# Mutating an antibody Fv against a fungal ferroxidase

The target, an Agaricomycetes ferroxidase (possibly one domain of it): MSKYHDLADESMDRLLESLEEIVENAEGAEDWEVDYSSGVLTLKVGEHGTYVINKQPPNMQIWLSSPTSGPKRYDYSNDNGGVWFYARDNKSLKNLLEEELKVILGNPVDVQA

The starting Fv: VH: EVQLVQSGAEVKKPGSSVKVSCKASGYTFTDYYMHWVRQAPGQGLEWIGEIYVKGGSAKYNQKFKDRATLTVDKSTSTAYMELSSLRSEDTAVYYCARLDAEDDDDAFDVWGQGTLVTVSS VL: DIQMTQSPSSVSASVGDRVTITCKASQSIRDDLAWYQQKPGKSPKLLIYKAGNLYSGVPSRFSDSGSGTDFTLTISSLQPEDFATYFCQQTYMLPLTFGGGTKVEIK

Computed backbone of the complex, before any changes:
């Protein structure tokens, strides 16, 4: 449990920092907002809706709700560098967000988690 | 009462397309995925794809990716599955089935009654 | 893709018998397994979800066991309405896949 909180908190902090950079700097993100409090991160992407990303300690997971593709439930995978991974979709949290935000903005972005 | 009511049976020629409808009632349509599954006569079940109703994003079994299209109409609470370039091996009963997007139980608790699609010359 | 291997393909049984059906996944699916019952000409009905969880309204004579790769469905005392085909399904990874089915017939 304490290992989970250390890993998840570090990832949520990195995620927040990289999303703040996108909100401040990316072309097309002028009305976007990001907020993080009490383990829950929200990223408002204008008229496209809101991403909600939260710690889920009982499952040792990070959960994401995408306004376009729905809920994702990520497990921490130690294999090859440690990523939050969702087996159902065969995709990491980082990759999911980079792919979806690229579609919204029209340009690639770098997301850290 | 939760229901999924599908369109009626269809007879199609090879090379044509079919579009099956699935009308939902008795629950919040946008809280669910709609999945499509088929069953050839006397055979098992084969997953075609899913669509997240609220967001409209679909995912497909790779076997069907070039021929299947899943859509929803939120105003009528109706999901659609279109299959193109039909072959005789596409003869099957096609089912819609819902899956709750808001929990992690991941099961098809309600199914439509099925739509028989027969592909023959 | 995760293959689900179900056995036996059929079983002949009498009312009151204990029936056991097995389902094996080609890789670990944790507890992401569901069981369905299907009668001729009807759509499948959910029995058990997320391995071990009995769906509402399903009689307690239905149970399952297993996790990872090996799962079993047990009907503790077969009733006349239980003669049907049973399917397992993994919900761990897309594409979702089903076992080949087990037909439970009157002996």
């Amino acid at each position: 449990m304490s290992k989970y909180h250390d890993l998840a908190d570090e990832s949520m902090d990195r995620l927040l920092e990289s999303l703040e950079e996108i909100v401040e700097n990316a072309e097309g993100a002028e009305d976007w907002e990001v907020d993080y409090s009490s383990g829950v991160l929200t990223l408002k992407v204008g008229e496209h809706g809101t991403y909600v990303i939260n710690k889920q300690p009982p499952n040792m997971q990070i959960w994401l709700s995408s306004p376009t593709s729905g809920p994702k439930r990520y497990d921490y995978s130690n294999d090859n560098g440690g990523v939050w991974f969702y087996a159902r979709d065969n995709k990491s949290l980082k990759n999911l967000l980079e792919e979806e935000l690229k579609v919204i903005l029209g340009n690639p972005v770098d997301v850290q988690a | 009462e939760v229901q999924l009511v599908q369109s009626g049976a269809e007879v199609k020629k090879p090379g044509s397309s079919v579009k099956v409808s699935c009308k939902a009632s008795g629950y919040t349509f946008t809280d669910y995925y709609m999945h499509w599954v088929r069953q050839a006569p006397g055979q098992g079940l084969e997953w075609i794809g899913e669509i997240y109703v609220k967001g409209g994003s679909a995912k497909y079994n790779q076997k069907f990716k070039d021929r299947a299209t899943l859509t929803v109409d939120k105003s009528t609470s109706t999901a659609y599955m279109e299959l193109s370039s039909l072959r005789s091996e596409d003869t099957a009963v096609y089912y819609c089935a819902r899956l709750d997007a808001e929990d992690d139980d991941d099961a098809f608790d309600v199914w439509g009654q099925g739509t028989l699609v027969t592909v023959s010359s | 893709d995760i293959q689900m291997t179900q056995s036996p393909s059929s079983v002949s049984a009498s009312v009151g018998d204990r029936v056991t059906i097995t389902c094996k996944a080609s890789q670990s699916i944790r507890d992401d397994l569901a069981w369905y019952q299907q009668k001729p000409g009807k759509s499948p009905k959910l029995l058990i979800y997320k391995a071990g969880n009995l769906y509402s309204g399903v009689p307690s004579r239905f149970s399952d066991s297993g996790s990872g790769t090996d799962f079993t469905l047990t009907i503790s005392s077969l009733q006349p309405e239980d003669f049907a085909t049973y399917f397992c399904q993994q919900t761990y990874m897309l594409p979702l896949t089903f076992g080949g089915g087990t037909k439970v017939e009157i002996k």

Antibody residues carry H: (heavy) or L: (light), target residues have no prefix, and numbering runs sequentially along each chain. All structures and binding changes came from computer prediction, with nothing measured at the bench.

The site comprised the Ser66–Gly70 loop, the following strand with Pro71, Arg73 and Asp75, and a second loop bearing Ala87 and Arg88. The heavy chain covered the first loop and much of the strand, the light chain reached Asp75 and Ala87, and both met Arg88.

## H:Y52T and H:G55N

In CDR-H2, H:Tyr52 lay across Thr68, Ser69 and Gly70, while H:Gly55 grazed Pro67 and Thr68. Computed binding fell sharply with these mutations, and no reliable pose emerged. Losing the ring may have mattered, but neither mutation was tested alone.

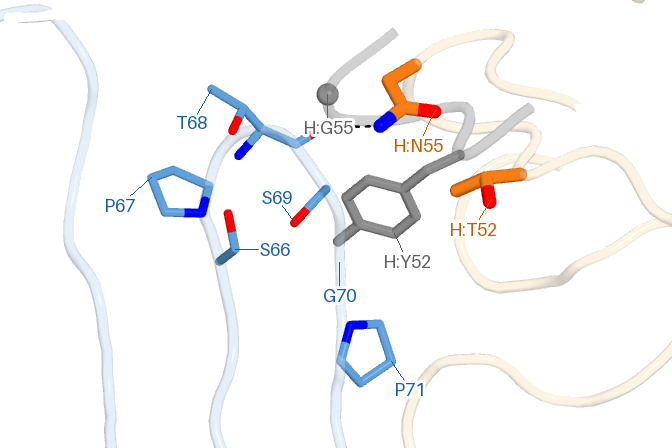
H:Y52T and H:G55N beside Ser66–Pro71, with old side chains gray, new ones orange and target residues blue. Dashes in these pictures mark polar contacts in a single prediction; the description keeps to bonds found in a majority of the models.

## H:Y52W, H:D103L and L:R30N

This design enlarged the same ring and replaced two charged residues: H:Asp103, whose backbone hydrogen-bonded to Arg73, and L:Arg30, salt-bridged to Asp75. Computed binding stayed about level, so the start remained the running best. The tryptophan reached Pro71, but the leucine only brushed Arg73 and the Asp75 bridge vanished. Gains and losses may have cancelled.

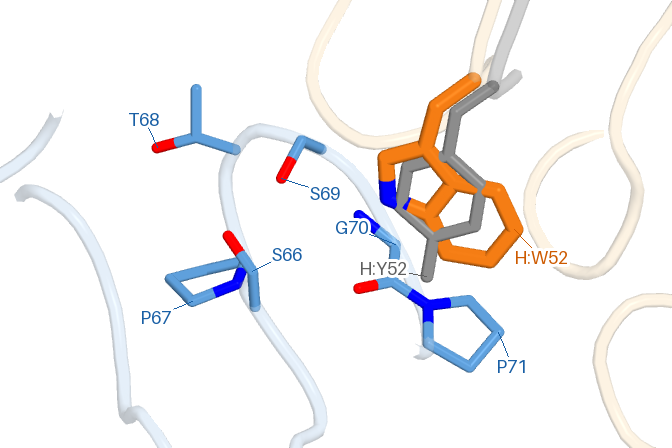
H:Y52W beside Ser66–Pro71.

## H:G55L

H:Gly55, at the fringe of Pro67 and Thr68, became leucine. Computed binding hardly moved, and the mutation was dropped. Leucine rested against Pro67–Ser69, but H:Tyr52 and H:Ser57 lost contacts on that loop, suggesting an even trade.

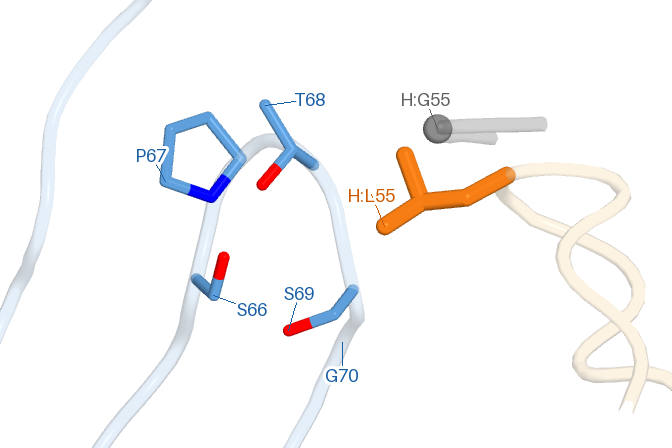
H:G55L beside Ser66–Gly70.

## H:Y52W

Here only the tyrosine over Thr68–Gly70 changed. Computed binding went up, making this the running best. The indole covered Ser69, Gly70 and Pro71, and H:Asp106 gained a salt bridge to Arg73. A broad ring probably suited the exposed glycine backbone and neighbouring proline. The result also implied that H:D103L and L:R30N, taken together, had offset this benefit earlier.

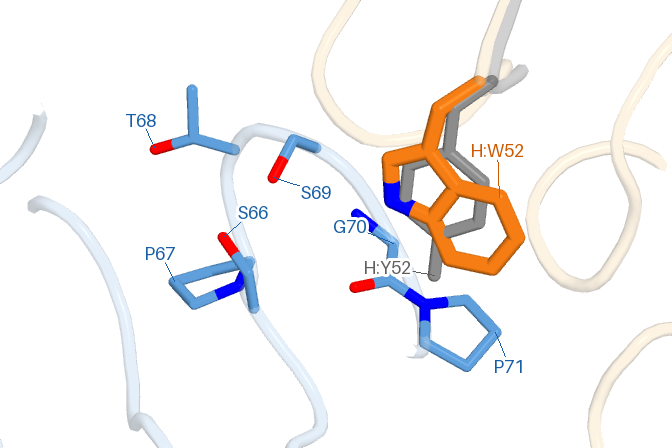
H:Y52W with Ser69, Gly70 and Pro71.

## H:Y33W, H:S57M and L:L94F

H:Tyr33 in CDR-H1 hydrogen-bonded to the Ser69 backbone and leaned on Pro71, H:Ser57 touched Ser69, and L:Leu94 held Arg88. With all three enlarged, computed binding went down. Each replacement found contacts, but the Ser69 hydrogen bond and the salt bridge from H:Glu50 to Arg88 disappeared. Extra bulk apparently could not compensate.

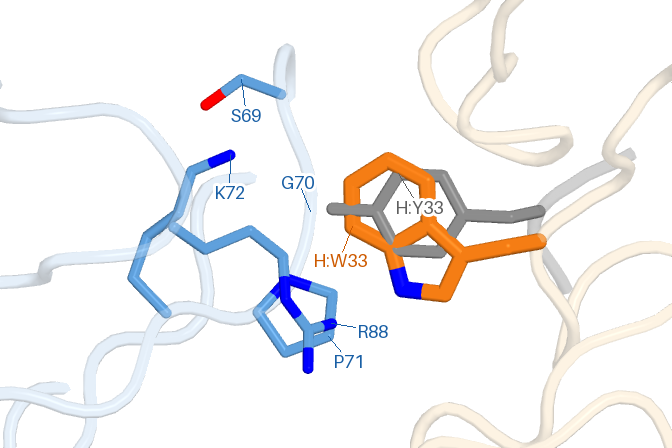
H:Y33W near Ser69–Lys72 and Arg88.

## H:Y33D

The tyrosine contacting Ser69 and Pro71 became aspartate. Computed binding dropped steeply, and the complex could not be placed with confidence. A short carboxylate probably could neither cover the proline nor replace the hydroxyl's hydrogen bond.

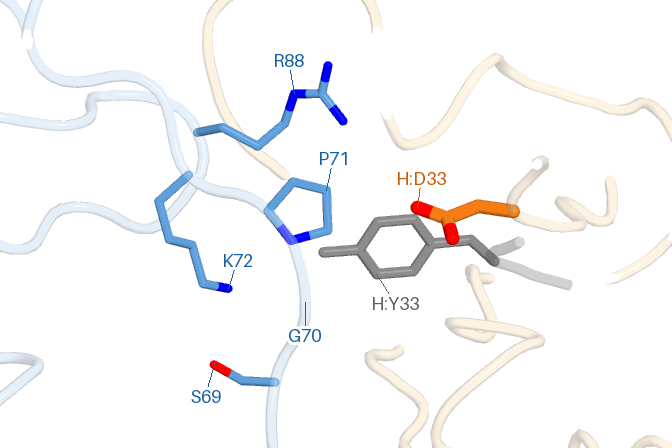
H:Y33D near Ser69–Lys72 and Arg88.

## H:K54V

H:Lys54 in CDR-H2 made only glancing contact with Pro67. Valine sent computed binding far down. It touched Pro67 just as lightly, so the contacts did not explain the loss.

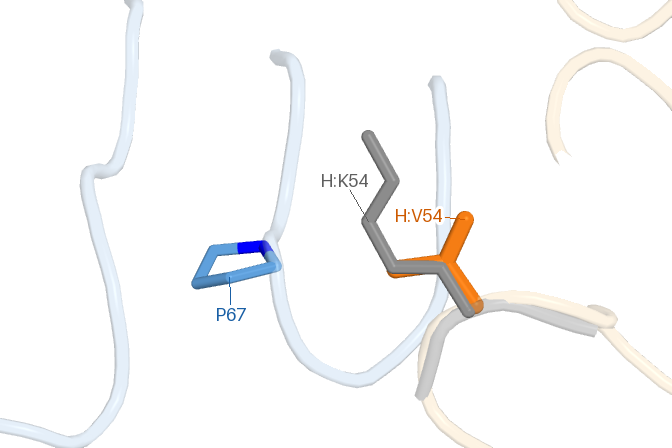
H:K54V beside Pro67.

## H:H35W, H:W52Q and H:D106W

H:His35 skimmed Arg88, H:Trp52 covered Ser69–Pro71, and H:Asp106 paired with Arg73. Replacing them brought a large fall in computed binding and left no trustworthy pose. The lost ring, the lost charge or the added bulk could each have contributed.

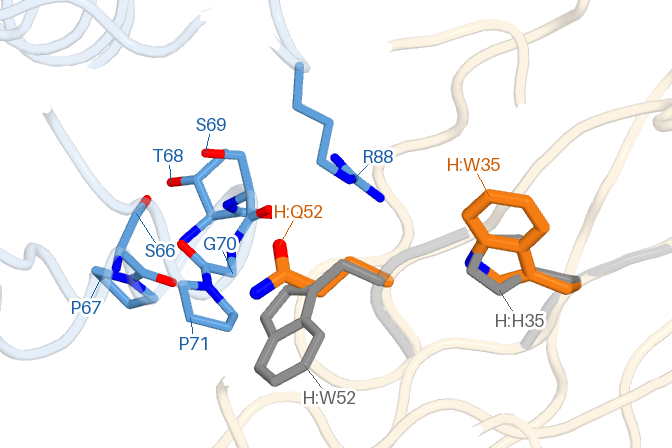
H:W52Q and H:H35W laid onto the earlier design's pose, near Ser66–Pro71 and Arg88.

## H:A58T, H:A101I and L:M93R

H:Ala58 had no stable target contact, H:Ala101 in CDR-H3 bonded to Arg73 through its backbone, and L:Met93 brushed Ala87 and Arg88. Computed binding rose, and all three mutations joined the running best. Isoleucine kept the backbone bond and added nonpolar contact with Pro71, L:Arg93 settled against Ala87, and H:Thr58 stayed clear. Closer packing plausibly helped, though no single mutation could be credited.

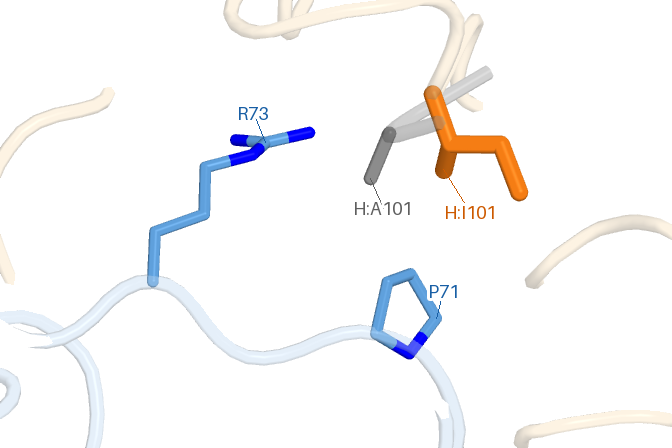
H:A101I with Pro71 and Arg73.

## H:Y33H, H:H35Y and H:I101E

H:Tyr33 and H:Ile101 both touched Pro71, while H:His35 sat at the edge of Arg88. Computed binding went down heavily. H:Tyr35 hydrogen-bonded to Arg88 and H:Glu101 kept isoleucine's contacts, but H:His33 scarcely reached the target and H:Glu50 lost its Arg88 bridge. Those losses likely outweighed the gains.

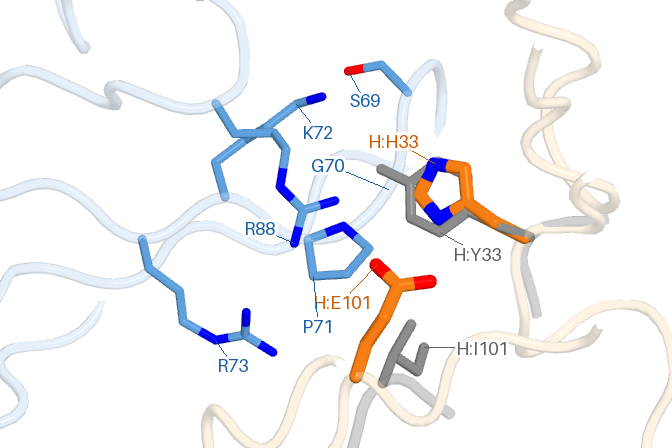
H:Y33H and H:I101E near Ser69–Arg73 and Arg88.

## H:E102Q

H:Glu102 in CDR-H3 had no lasting contact with the target. Removing its charge left computed binding essentially unchanged, and the running best stood. Glutamine found no partner either.

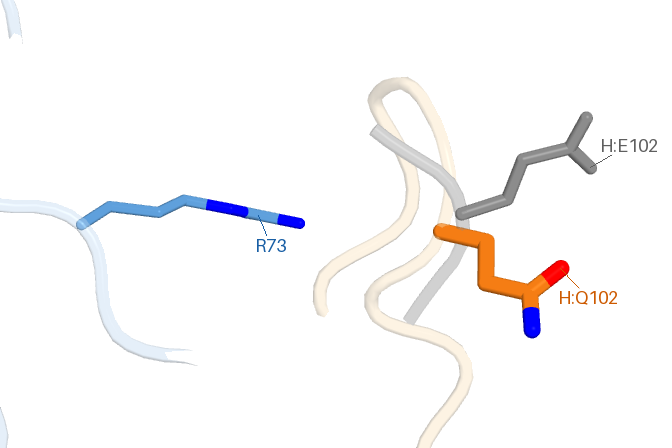
H:E102Q with Arg73.

## H:D104T and L:Y92L

H:Asp104 formed a salt bridge with Arg73, while L:Tyr92 lay against Ala87 and shared a backbone hydrogen bond with Arg88. The pair lowered computed binding. Threonine disengaged, and leucine kept only the Ala87 contact. H:Asp105 replaced H:Asp106 as a partner for Arg73, apparently without making up the losses.

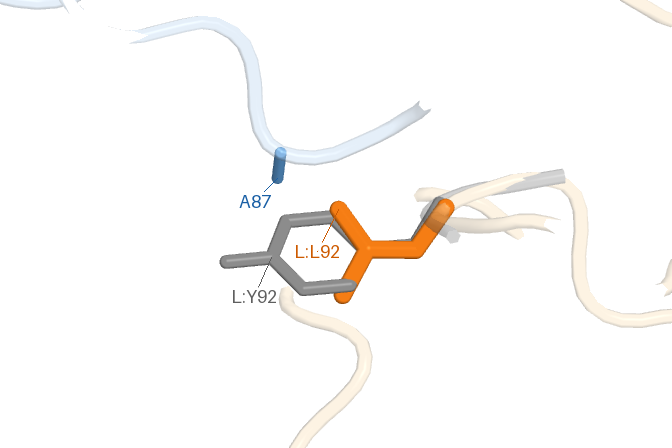
L:Y92L beside Ala87.

## H:Y33Q, H:S57H and L:R93W

H:Tyr33 and H:Ser57 both met Ser69, and L:Arg93 touched Ala87. A steep decline in computed binding followed their replacement. Histidine and tryptophan preserved their positions' contacts, but H:Gln33 came away and L:Leu94 lost its backbone bond to Arg88. Either loss could have been costly.

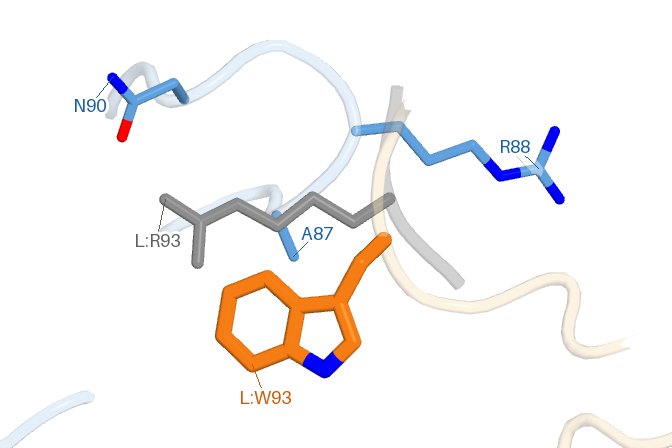
L:R93W near Ala87, Arg88 and Asn90.

## H:L99E and H:E102Q

In CDR-H3, H:Leu99 only just reached Arg88, and H:Glu102 still had no partner. Computed binding went up, and this design became the running best. H:Glu99 formed a salt bridge with Arg88, while H:Gln102 remained free. Since H:E102Q alone had been neutral, the new charge pair was the likely cause.

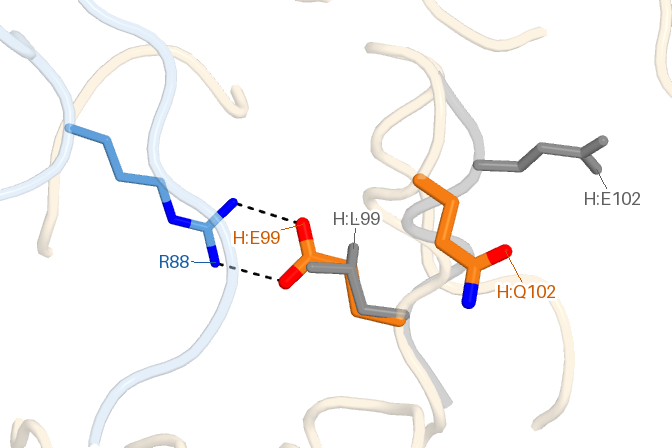
H:L99E and H:E102Q with Arg88.

## H:Y33N, H:G55A and H:D104I

H:Tyr33 now also hydrogen-bonded to Lys72, H:Gly55 still grazed Pro67 and Thr68, and H:Asp104 engaged Asn59, Trp63 and Arg73. Computed binding plunged. Alanine met Thr68, but H:Asn33 and H:Ile104 both lost hold of the target. One small contact was probably poor compensation for two well-connected side chains.

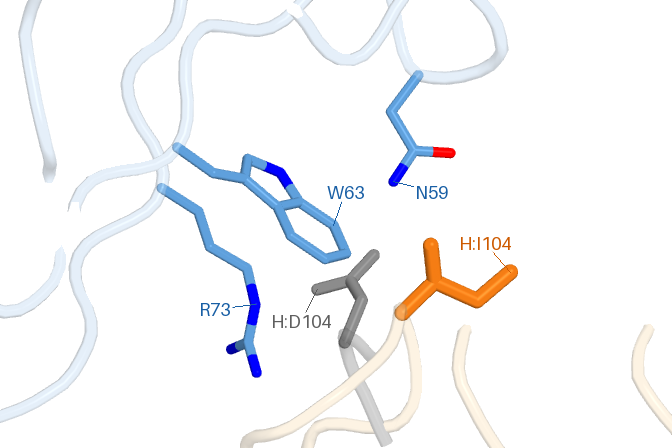
H:D104I near Asn59, Trp63 and Arg73.

## H:H35W

H:His35, in marginal contact with Arg88, became tryptophan. Computed binding went down. The larger ring made no consistent target contact. It may have crowded neighbouring antibody residues, but the contacts gave no clear explanation.

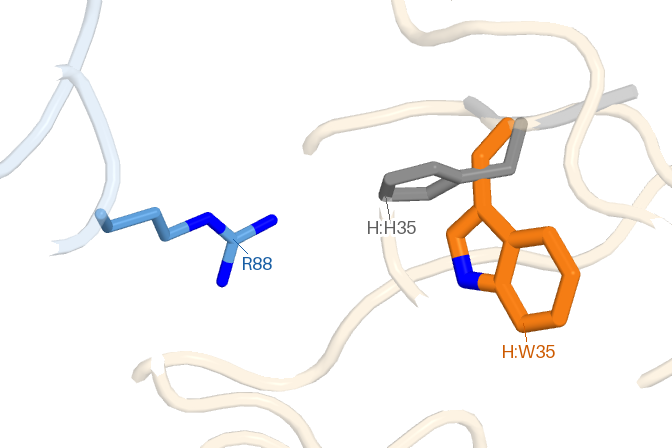
H:H35W with Arg88.

## H:Y33N and H:E50D

H:Tyr33 held Ser69, Pro71 and Lys72, and H:Glu50 bridged to Arg88. Shortening both drove computed binding far down. Neither replacement stayed in contact, and H:Trp52 and H:Ile101 lost hydrogen bonds. Aspartate retained the charge but seemingly lacked the reach, although its share of the fall was not isolated.

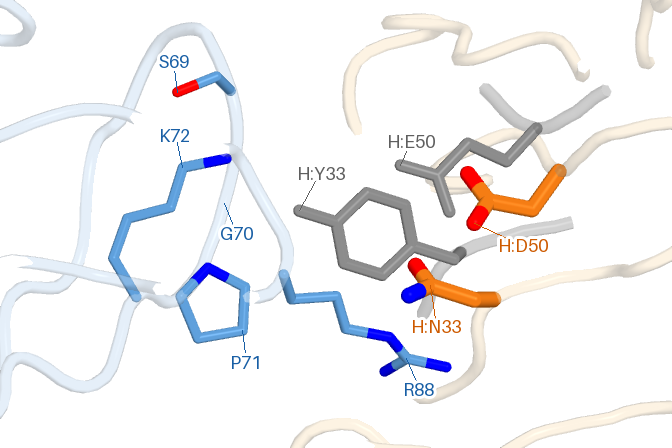
H:Y33N and H:E50D near Ser69–Lys72 and Arg88.

## The resulting design

The best design carried H:Y52W, H:A58T, H:L99E, H:A101I, H:E102Q and L:M93R. Its computed binding was far above the start's, and its interface was confidently predicted.

Its sequence: VH: EVQLVQSGAEVKKPGSSVKVSCKASGYTFTDYYMHWVRQAPGQGLEWIGEIWVKGGSTKYNQKFKDRATLTVDKSTSTAYMELSSLRSEDTAVYYCAREDIQDDDDAFDVWGQGTLVTVSS VL: DIQMTQSPSSVSASVGDRVTITCKASQSIRDDLAWYQQKPGKSPKLLIYKAGNLYSGVPSRFSDSGSGTDFTLTISSLQPEDFATYFCQQTYRLPLTFGGGTKVEIK

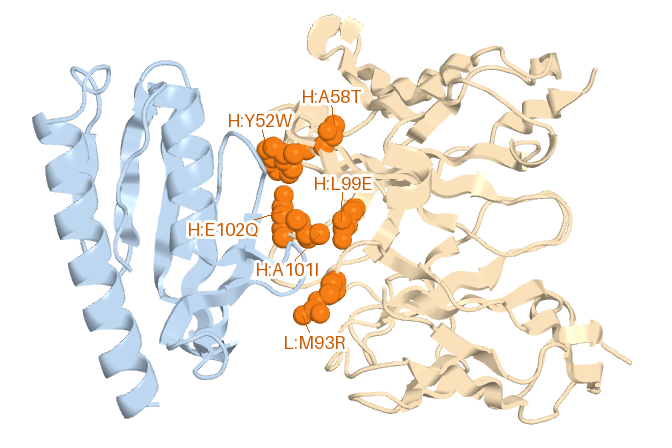
The final complex, with the target pale blue, the Fv pale orange and mutated side chains as orange spheres.

## What the predictions favored

Around Ser69–Pro71, the predictions favored rings and nonpolar surface: tyrosine at H:33, tryptophan at H:52 and, less certainly, isoleucine at H:101. Every design replacing H:Tyr33 lost computed binding, though only aspartate was tested alone.

The target's arginines suited acids that could reach them, with H:Glu50 and H:Glu99 at Arg88, H:Asp104 at Arg73, and H:Asp106 at both. In the light chain, L:Tyr92, L:Arg93 and L:Leu94 held Ala87 and Arg88 through packing and hydrogen bonds to the target's backbone, while L:Arg30 paired with Asp75.

The predictions argued against small polar residues at H:33 or H:52, shortening or removing the bridging acids, tryptophan at H:35 and valine at H:54. Added bulk brought no gain where it displaced existing contacts.